The binder covered a long strand edge and a neighbouring helix of bacterial PurS, a subunit of phosphoribosylformylglycinamidine synthase. The strand offered backbone hydrogen bonds, and the helix a largely hydrophobic face. Nothing was measured in an assay; all structures and effects on binding were computed.

The target sequence was: MSSKRKAELSQAVVYVKLKEGVLDPQGLTIKKALEKLGYQNVKEVRSGKFFEIVFDSNGTQQSTKFLNEISDKLLANPVIEKFEIEVVK

The 90-residue minibinder began as: MSLYEVLEEVLKELVLKEKGIKEVKVEASKDGDTLTLKYFDKETDEVVATAEIRIDGKGVIFIRLTETVTIPSEPNVVIREYDFFVLKLQ

Modelled complex:
């Protein structure tokens, strides 16, 4: 009977935001909906995504490489989006 | 109509559109600076979305909706995806 591995799981948050100057149709739609309902105090709405990731880590260096790879290739479109990774232990 | 009431309605329309359902009920709860909205499918009474709305000291509103995603090529990885919106006030 093996003991439970508790130090092998890690958590990270990846924020994915549109680059500056990139058109944001969803943000504009939300802004217009707010204005239609009478709330005129909104200067800008910017949409984005964030991901909470739980993974089996093998060390900081390999975790960083893994997180950067999936962020760049799966979670963000690098043409129009930027990402920022925050590791939460 | 307060900003929170307007946001509740706007987010309701997003939930209806994204989930392809006709009608939702909403339950609101507040804890400190955070308002939580739970949207229920009116026919099934199941929660179909949860939104958290928070206004920070810079006049920025953070809104997130929750969804769970698993990456098929990485079976030991669990990813939860959230939409968020940042509102800058005038």
């Amino acid at each position: 009977m093996s003991s439970k591995r508790k130090a092998e799981l890690s958590q990270a948050v990846v924020y994915v935001k549109l680059k500056e100057g990139v058109l944001d149709p969803q943000g504009l739609t939300i802004k217009k909906a707010l204005e239609k309902l009478g709330y005129q105090n909104v200067k800008e709405v910017r949409s984005g995504k964030f991901f909470e990731i739980v993974f089996d880590s093998n060390g900081t260096q390999q975790s960083t490489k893994f997180l950067n790879e999936i962020s760049d290739k799966l979670l963000a479109n690098p043409v129009i989006e930027k990402f920022e990774i925050e590791v939460v232990k | 109509m307060s900003l929170y009431e307007v946001l509740e309605e706007v987010l309701k329309e997003l939930v209806l559109k994204e989930k392809g359902i006709k009608e939702v009920k909403v339950e609101a709860s507040k804890d400190g600076d955070t308002l939580t909205l739970k949207y229920f499918d009116k026919e099934t009474d199941e929660v179909v979305a949860t939104a958290e709305i928070r206004i920070d000291g810079k006049g920025v509103i953070f809104i997130r909706l929750t969804e769970t995603v698993t990456i098929p090529s990485e079976p030991n990885v669990v990813i939860r995806e959230y939409d968020f919106f940042v509102l800058k006030l005038q």

The binder's fifth strand, residues 77 to 89, ran antiparallel to the target strand, while its first helix lay against target Ile30, Ala33, Leu34, Leu37 and the loop residue Tyr39. Each step made one or more swaps in the running best, initially this starting design. Residues below belong to the binder unless assigned to the target.

Step 1, p.Glu74Ser, shortened a loop residue that rested on target Phe66. The swap was predicted to be tolerated, without benefit, and was not kept. Ser74 made no lasting contact, suggesting that the original one contributed little.

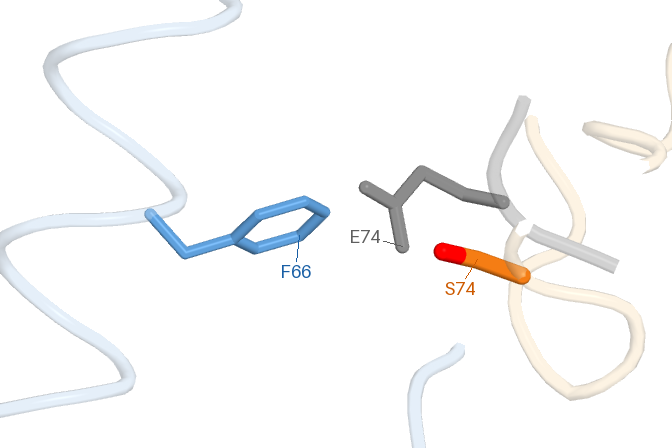
The p.Glu74Ser swap is shown by target Phe66, with the old side chain gray, the new one orange and the target residue blue. Each close-up shows one of several predicted models, with close polar atoms joined by dashes; a bond that most other predictions lack is treated as absent in the text.

Step 2, p.Glu81Ile, replaced a strand residue that formed a salt bridge with target Lys49 and lay against target Phe51. Predicted binding was essentially unchanged, and the running best stood. Ile81 retained only the packing, while Ile63 and Leu87 gained contacts with target Phe50 and Val42, respectively. The salt bridge was apparently dispensable or compensated.

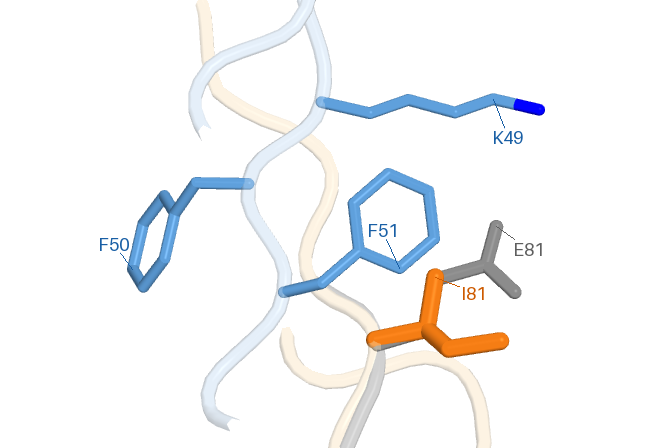
The p.Glu81Ile swap is shown with target Lys49, Phe50 and Phe51.

Step 3 was p.Val6Ile + p.Val10Leu + p.Leu87Tyr. In the helix, Val6 had touched target Leu34, Leu37 and Tyr39, and Val10 target Ala33 and Leu34; on the strand, Leu87 had met target Val45. The set was predicted to weaken binding greatly and was dropped. Ile6 kept only target Tyr39, Leu10 met target Leu34 and Leu37, and Tyr87 added target Val42. Leu7 and Glu9 lost their contacts, so the combined bulk may have displaced the helix.

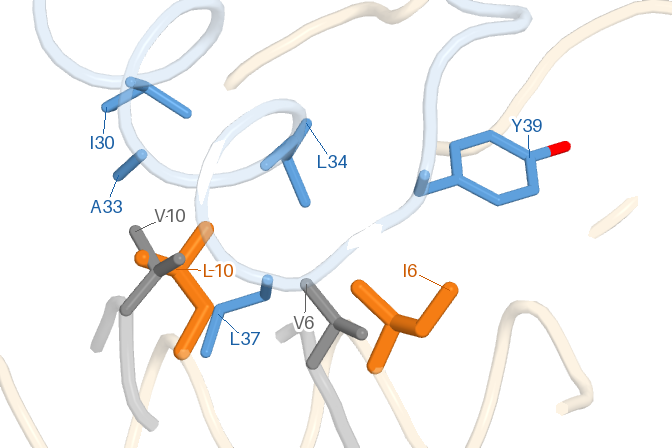
The p.Val6Ile and p.Val10Leu swaps appear with target Ile30, Ala33, Leu34, Leu37 and Tyr39.

Step 4 combined p.Leu3Val + p.Leu87Lys + p.Lys88Gln. Helix residue Leu3 had touched target Tyr39, and Leu87 target Val45; Lys88 had paired with the backbone of target Lys43 and Glu44, also forming a salt bridge to the latter. Expected affinity fell sharply, and the set was discarded. The binder could no longer be placed reliably. A charge at hydrophobic position 87 was a plausible cause, though no swap was isolated.

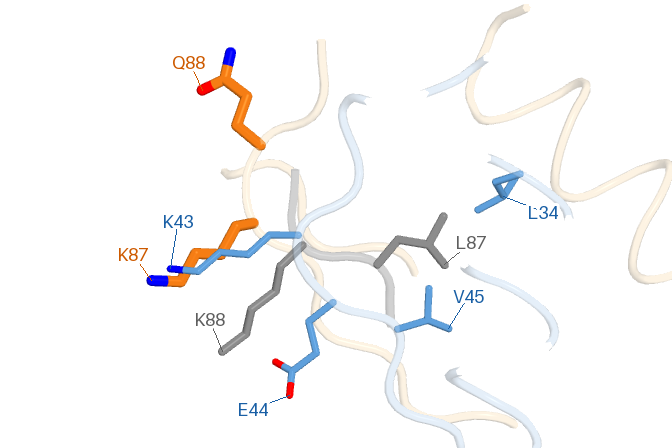
The p.Leu87Lys and p.Lys88Gln swaps are overlaid on the earlier pose, beside target Leu34, Lys43, Glu44 and Val45.

Step 5, p.Phe84Asp, changed a strand residue that touched target Lys17, Gly48, Lys49 and Phe50 and shared a backbone hydrogen bond with that glycine. It was predicted to strengthen binding and became the running best. Asp84 kept only the backbone bond. A small acidic group may have suited the nearby target lysines better than a ring, although no salt bridge appeared.

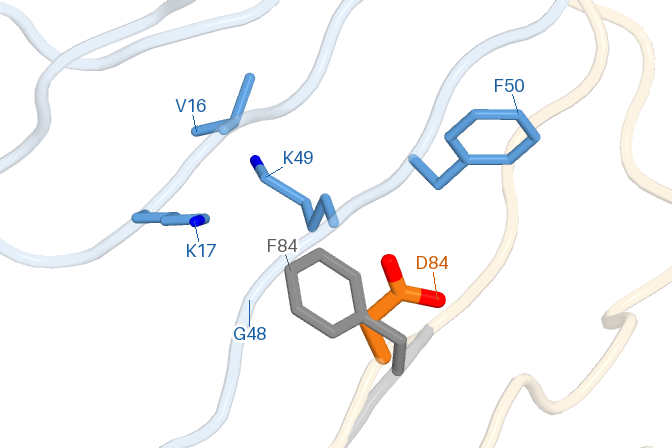
The p.Phe84Asp swap is shown with target Lys17, Gly48, Lys49 and Phe50.

Step 6, p.Val86Ile, enlarged a strand residue whose backbone paired with target Arg46. The predicted effect was neutral, so valine stayed. Ile86 made the same bond, and its extra carbon apparently found nothing useful to touch.

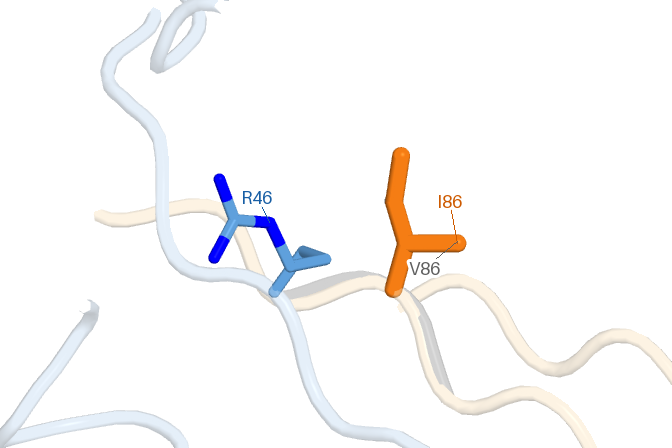
The p.Val86Ile swap appears beside target Arg46.

Step 7, p.Asp84Glu, lengthened the acidic residue paired with target Gly48. It was expected to reduce affinity and was not adopted. Glu84 preserved the backbone bond and reached target Phe50. Since the charge was unchanged, side-chain length probably mattered, and an added contact was no guarantee of improvement.

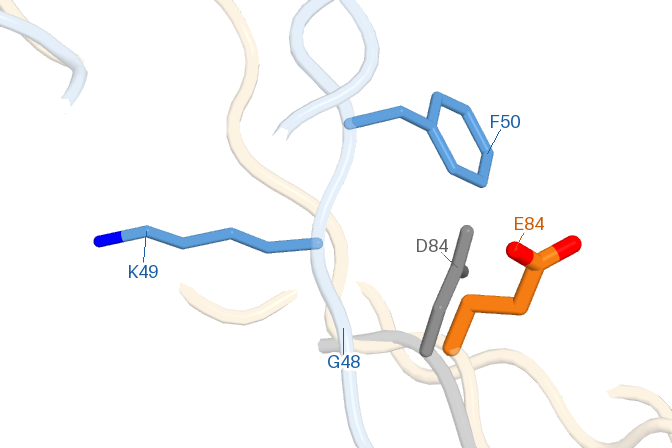
The p.Asp84Glu swap is shown with target Gly48, Lys49 and Phe50.

Step 8 was p.Lys58Glu + p.Val78Gly + p.Asp84Glu. Loop residue Lys58 had no regular partner, whereas Val78 and Asp84 paired with the backbone of target Val54 and Gly48, respectively. The combination was predicted to be damaging and was set aside. Both pairings survived, but Lys88 lost its salt bridge to target Glu44. Given step 7, Glu84 could have accounted for the decline.

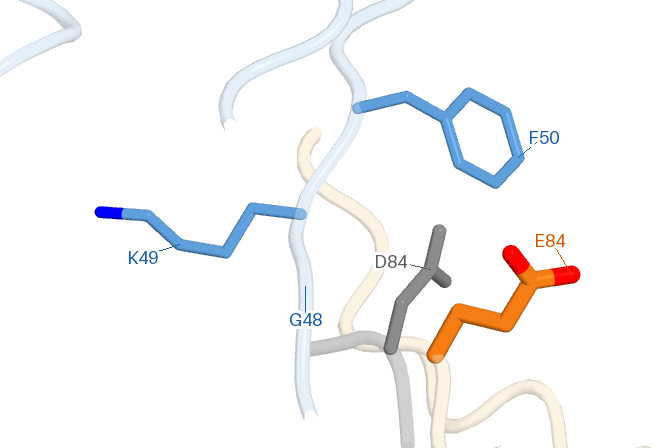
The p.Asp84Glu swap from this set appears with target Gly48, Lys49 and Phe50.

Step 9, p.Val10Ile, enlarged the helix residue facing target Ala33 and Leu34. Expected affinity held level, and valine was retained. Ile10 additionally reached target Ile30 and Leu37, and the backbones of Met1 and Leu3 bonded to target Tyr39. However, Val6 lost target Leu34, so gains and losses may have cancelled.

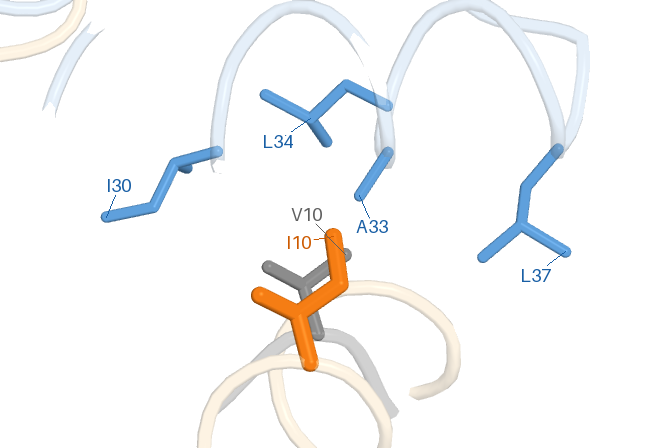
The p.Val10Ile swap is shown among target Ile30, Ala33, Leu34 and Leu37.

Step 10 made p.Val6Asn + p.Arg64Thr + p.Phe85Leu. Val6 had contacted target Leu34, Leu37 and Tyr39; Arg64, on the fourth strand, target Phe50; and Phe85 target Gln26, Ile30 and Ser47. Binding was predicted to weaken severely, and none was kept. Asn6 only grazed target Leu37 and Tyr39, Thr64 still met target Phe50, and Leu85 lost target Gln26. A polar amide in a hydrophobic patch and the missing ring were both possible causes.

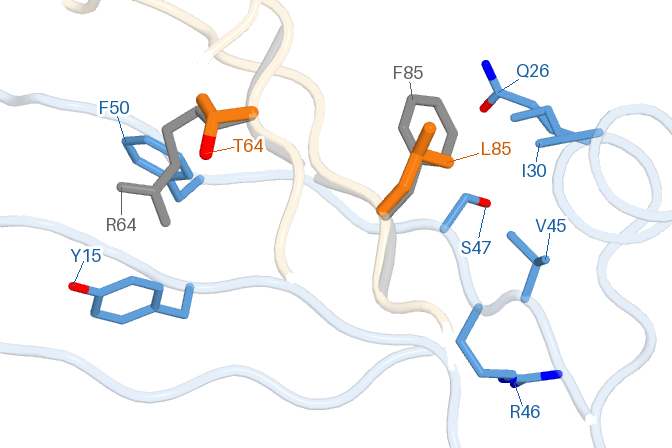
The p.Arg64Thr and p.Phe85Leu swaps appear with target residues including Gln26, Ile30, Ser47 and Phe50.

Step 11 altered the fifth strand with p.Tyr82Ile + p.Leu87Asn + p.Leu89Asp. Tyr82 had packed against and hydrogen-bonded to target Phe50 and Glu52, while Leu87 and Leu89 covered target Val45 and Val42, respectively. Predicted to be highly damaging, the set was rejected. Ile82 lost the hydrogen bond to target Glu52, Asn87 made only glancing contacts, and Asp89 had no stable partner. Lys88 also lost its pairing with target Lys43, suggesting that polar replacements for the leucines loosened the strand's end.

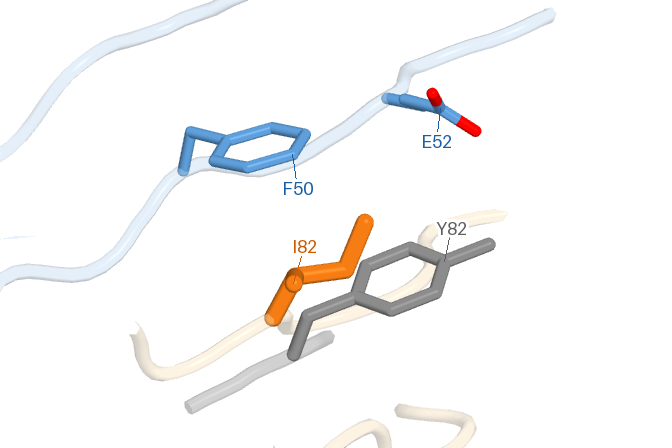
The p.Tyr82Ile swap is shown with target Phe50 and Glu52.

Step 12 was p.Glu74Asp + p.Glu81Asp + p.Asp84Pro. In the running best, Glu74 brushed target Phe66, Glu81 lay on target Phe51, and Asp84 paired with target Gly48. The swaps were expected to reduce affinity greatly and were abandoned. No dependable binding arrangement emerged. Proline lacks a backbone amide hydrogen and may have interrupted strand pairing, though the other swaps could have contributed.

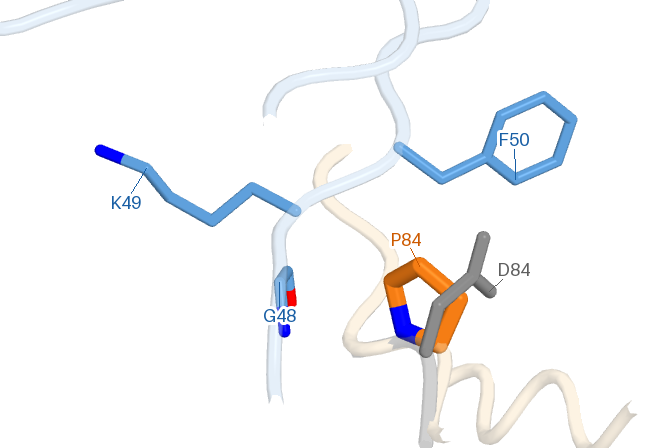
The p.Asp84Pro swap is drawn with target Gly48, Lys49 and Phe50.

Step 13, p.Asp83Glu, extended a strand residue that scarcely reached target Gly48 and Lys49. It was predicted to be tolerated but no better, and the running best remained. Glu83 hydrogen-bonded to target Gln26, presumably through its longer reach. Such bonds compete with water, which may explain the lack of gain.

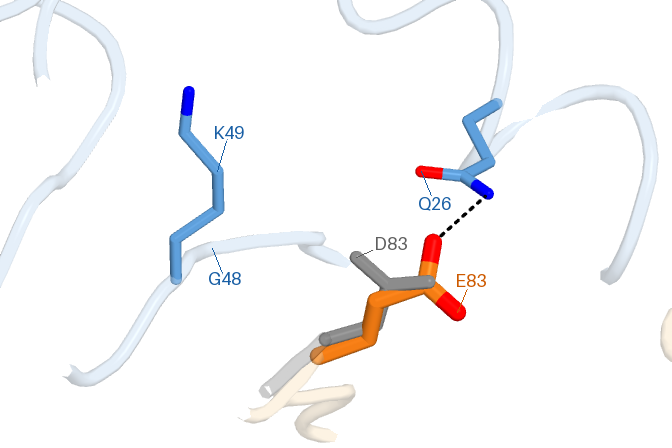
The p.Asp83Glu swap appears with target Gln26, Gly48 and Lys49.

Step 14 combined p.Val6Ala + p.Val78Gly + p.Asp83Glu. Val6 had touched target Leu34, Leu37 and Tyr39, Val78 had paired with target Val54, and Asp83 had skimmed target Gly48 and Lys49. The set was expected to enhance affinity, and all three joined Asp84 in the running best. Ala6 retained target Leu37 and Tyr39, Gly78 kept its pairing, and Glu83 bonded to target Gln26. The backbones of Met1, Ser2 and Leu3 gained hydrogen bonds to target Tyr39. Alanine perhaps let the helix settle closer, but the benefit could be assigned only to the combination.

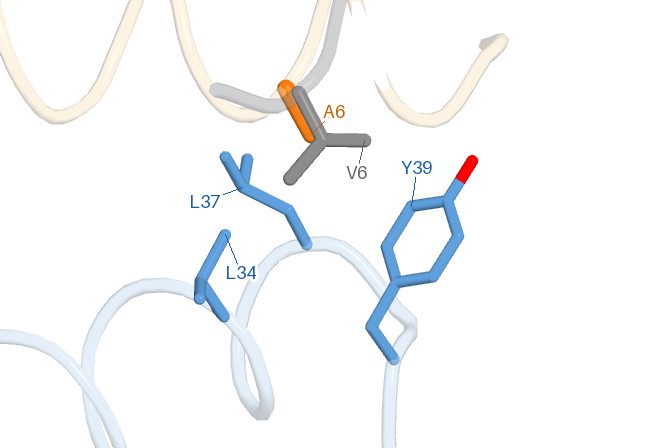
The p.Val6Ala swap is shown with target Leu34, Leu37 and Tyr39.

Step 15 applied p.Asp84Glu to this new background, where Asp84 both paired with and nestled against target Gly48. Weaker binding was predicted, so aspartate stayed. Glu84 kept the backbone bond but lost the packing, and the salt bridge from Lys88 to target Glu44 disappeared. Again, the shorter acid seemed to fit better.

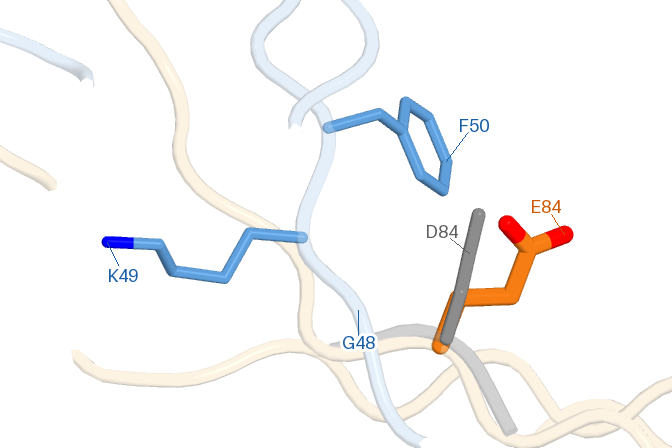
The p.Asp84Glu swap appears beside target Gly48, Lys49 and Phe50.

Step 16 was p.Leu3Ile + p.Asp84Glu + p.Leu87Ile, at positions touching target Tyr39, Gly48 and Val45, respectively. It was predicted to be damaging and went no further. Ile3 preserved its contacts, Glu84 shifted its packing to target Phe50, and Ile87 added target Leu34. Glu84 was the likeliest cause, leaving the value of the isoleucines unresolved.

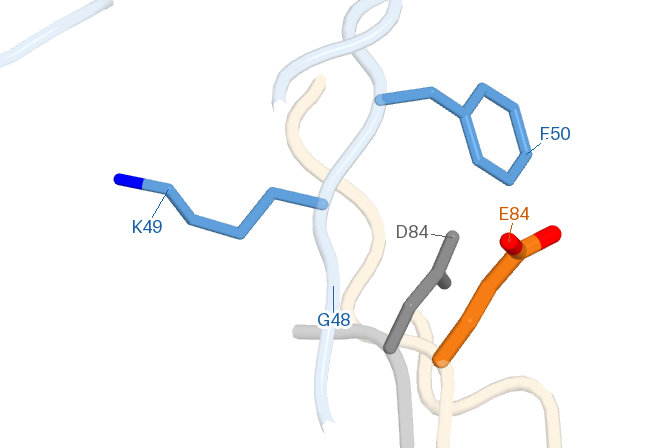
This set's p.Asp84Glu swap is drawn with target Gly48, Lys49 and Phe50.

Step 17 made p.Leu3Ile + p.Leu35Ala + p.Val86Ile. Leu3 had engaged target Tyr39 and Val86 target Arg46, while Leu35, on the second strand, had no persistent target contact. Predicted binding hardly moved, and the set was not retained. Both isoleucines maintained the earlier contacts and Ala35 made none. Glu83 and Lys88 lost their side-chain links to target Gln26 and Glu44, suggesting that neither link was essential.

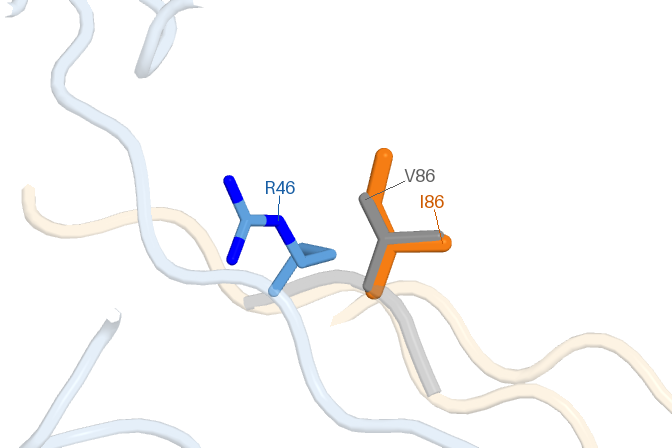
The p.Val86Ile swap is shown next to target Arg46.

Step 18, p.Gly20Glu, added a charge at a loop position away from the interface. No change in affinity was expected, and glycine remained. Glu20 likewise found no partner, probably being too distant to matter.

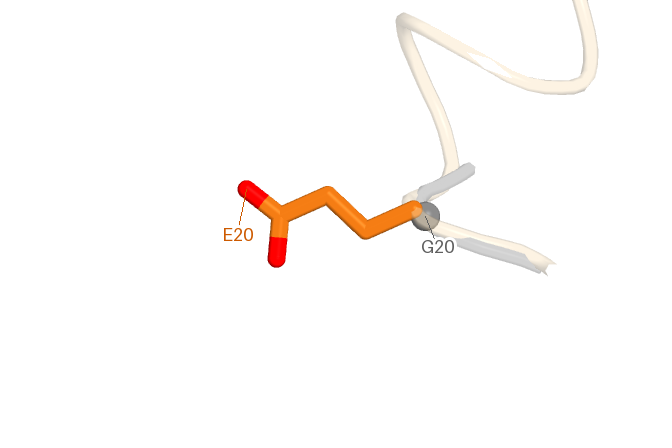
The p.Gly20Glu swap is shown with no target residue near enough to draw.

Step 19, p.Thr66Tyr, placed a ring at a fourth-strand position lacking any consistent target contact. The swap was predicted to be neutral and was not carried forward. Even the larger Tyr66 did not engage the target, the likely reason for its indifference.

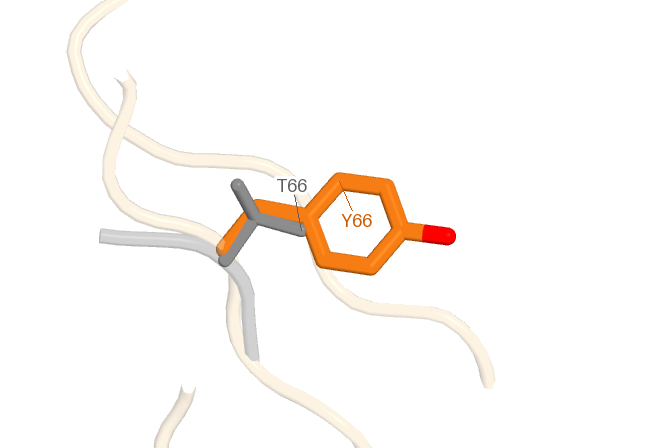
The p.Thr66Tyr swap appears with no target residue in drawing range.

The best design overall came from step 14 and carried p.Val6Ala + p.Val78Gly + p.Asp83Glu + p.Phe84Asp. It was predicted to bind far more strongly than the starting design, with a confidently modelled interface.

Its sequence was: MSLYEALEEVLKELVLKEKGIKEVKVEASKDGDTLTLKYFDKETDEVVATAEIRIDGKGVIFIRLTETVTIPSEPNVGIREYEDFVLKLQ

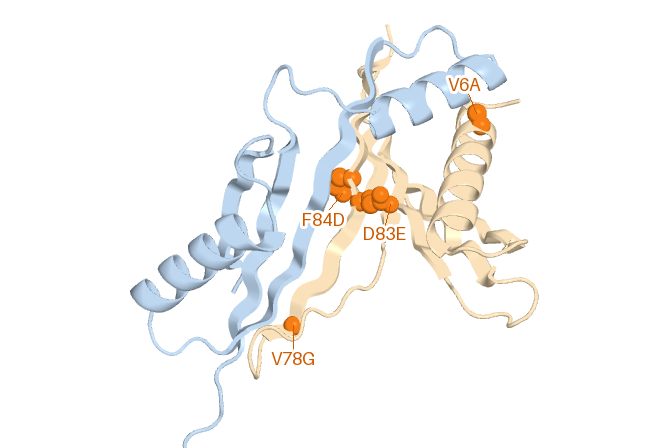
The final complex is shown with the target pale blue, the binder pale orange and the changed side chains as orange spheres.

The predictions favored a long, uninterrupted binder strand, with positions 76 to 90 pairing at alternate residues along the target backbone from Asp56 to Asn41. Hydrophobic side chains flanked this pairing: Ile79 on target Phe51 and Ile53, Tyr82 on target Phe50, Phe85 on target Ile30, and Leu87 and Leu89 on target Val45 and Val42. Opposite target Gly48, position 84 gave the clearest preference, for aspartate over either phenylalanine or glutamate.

On the helix, the predictions favored nonpolar residues at positions 3, 6, 7 and 10 against target Leu34, Leu37 and Tyr39, with a small Ala6 predicted to be advantageous in company with Gly78 and Glu83. They disfavored proline at 84, polar residues at 6, 87 and 89, and simultaneous enlargement of 6, 10 and 87, although these warnings all came from combined swaps. Single swaps outside the interface offered no predicted gain.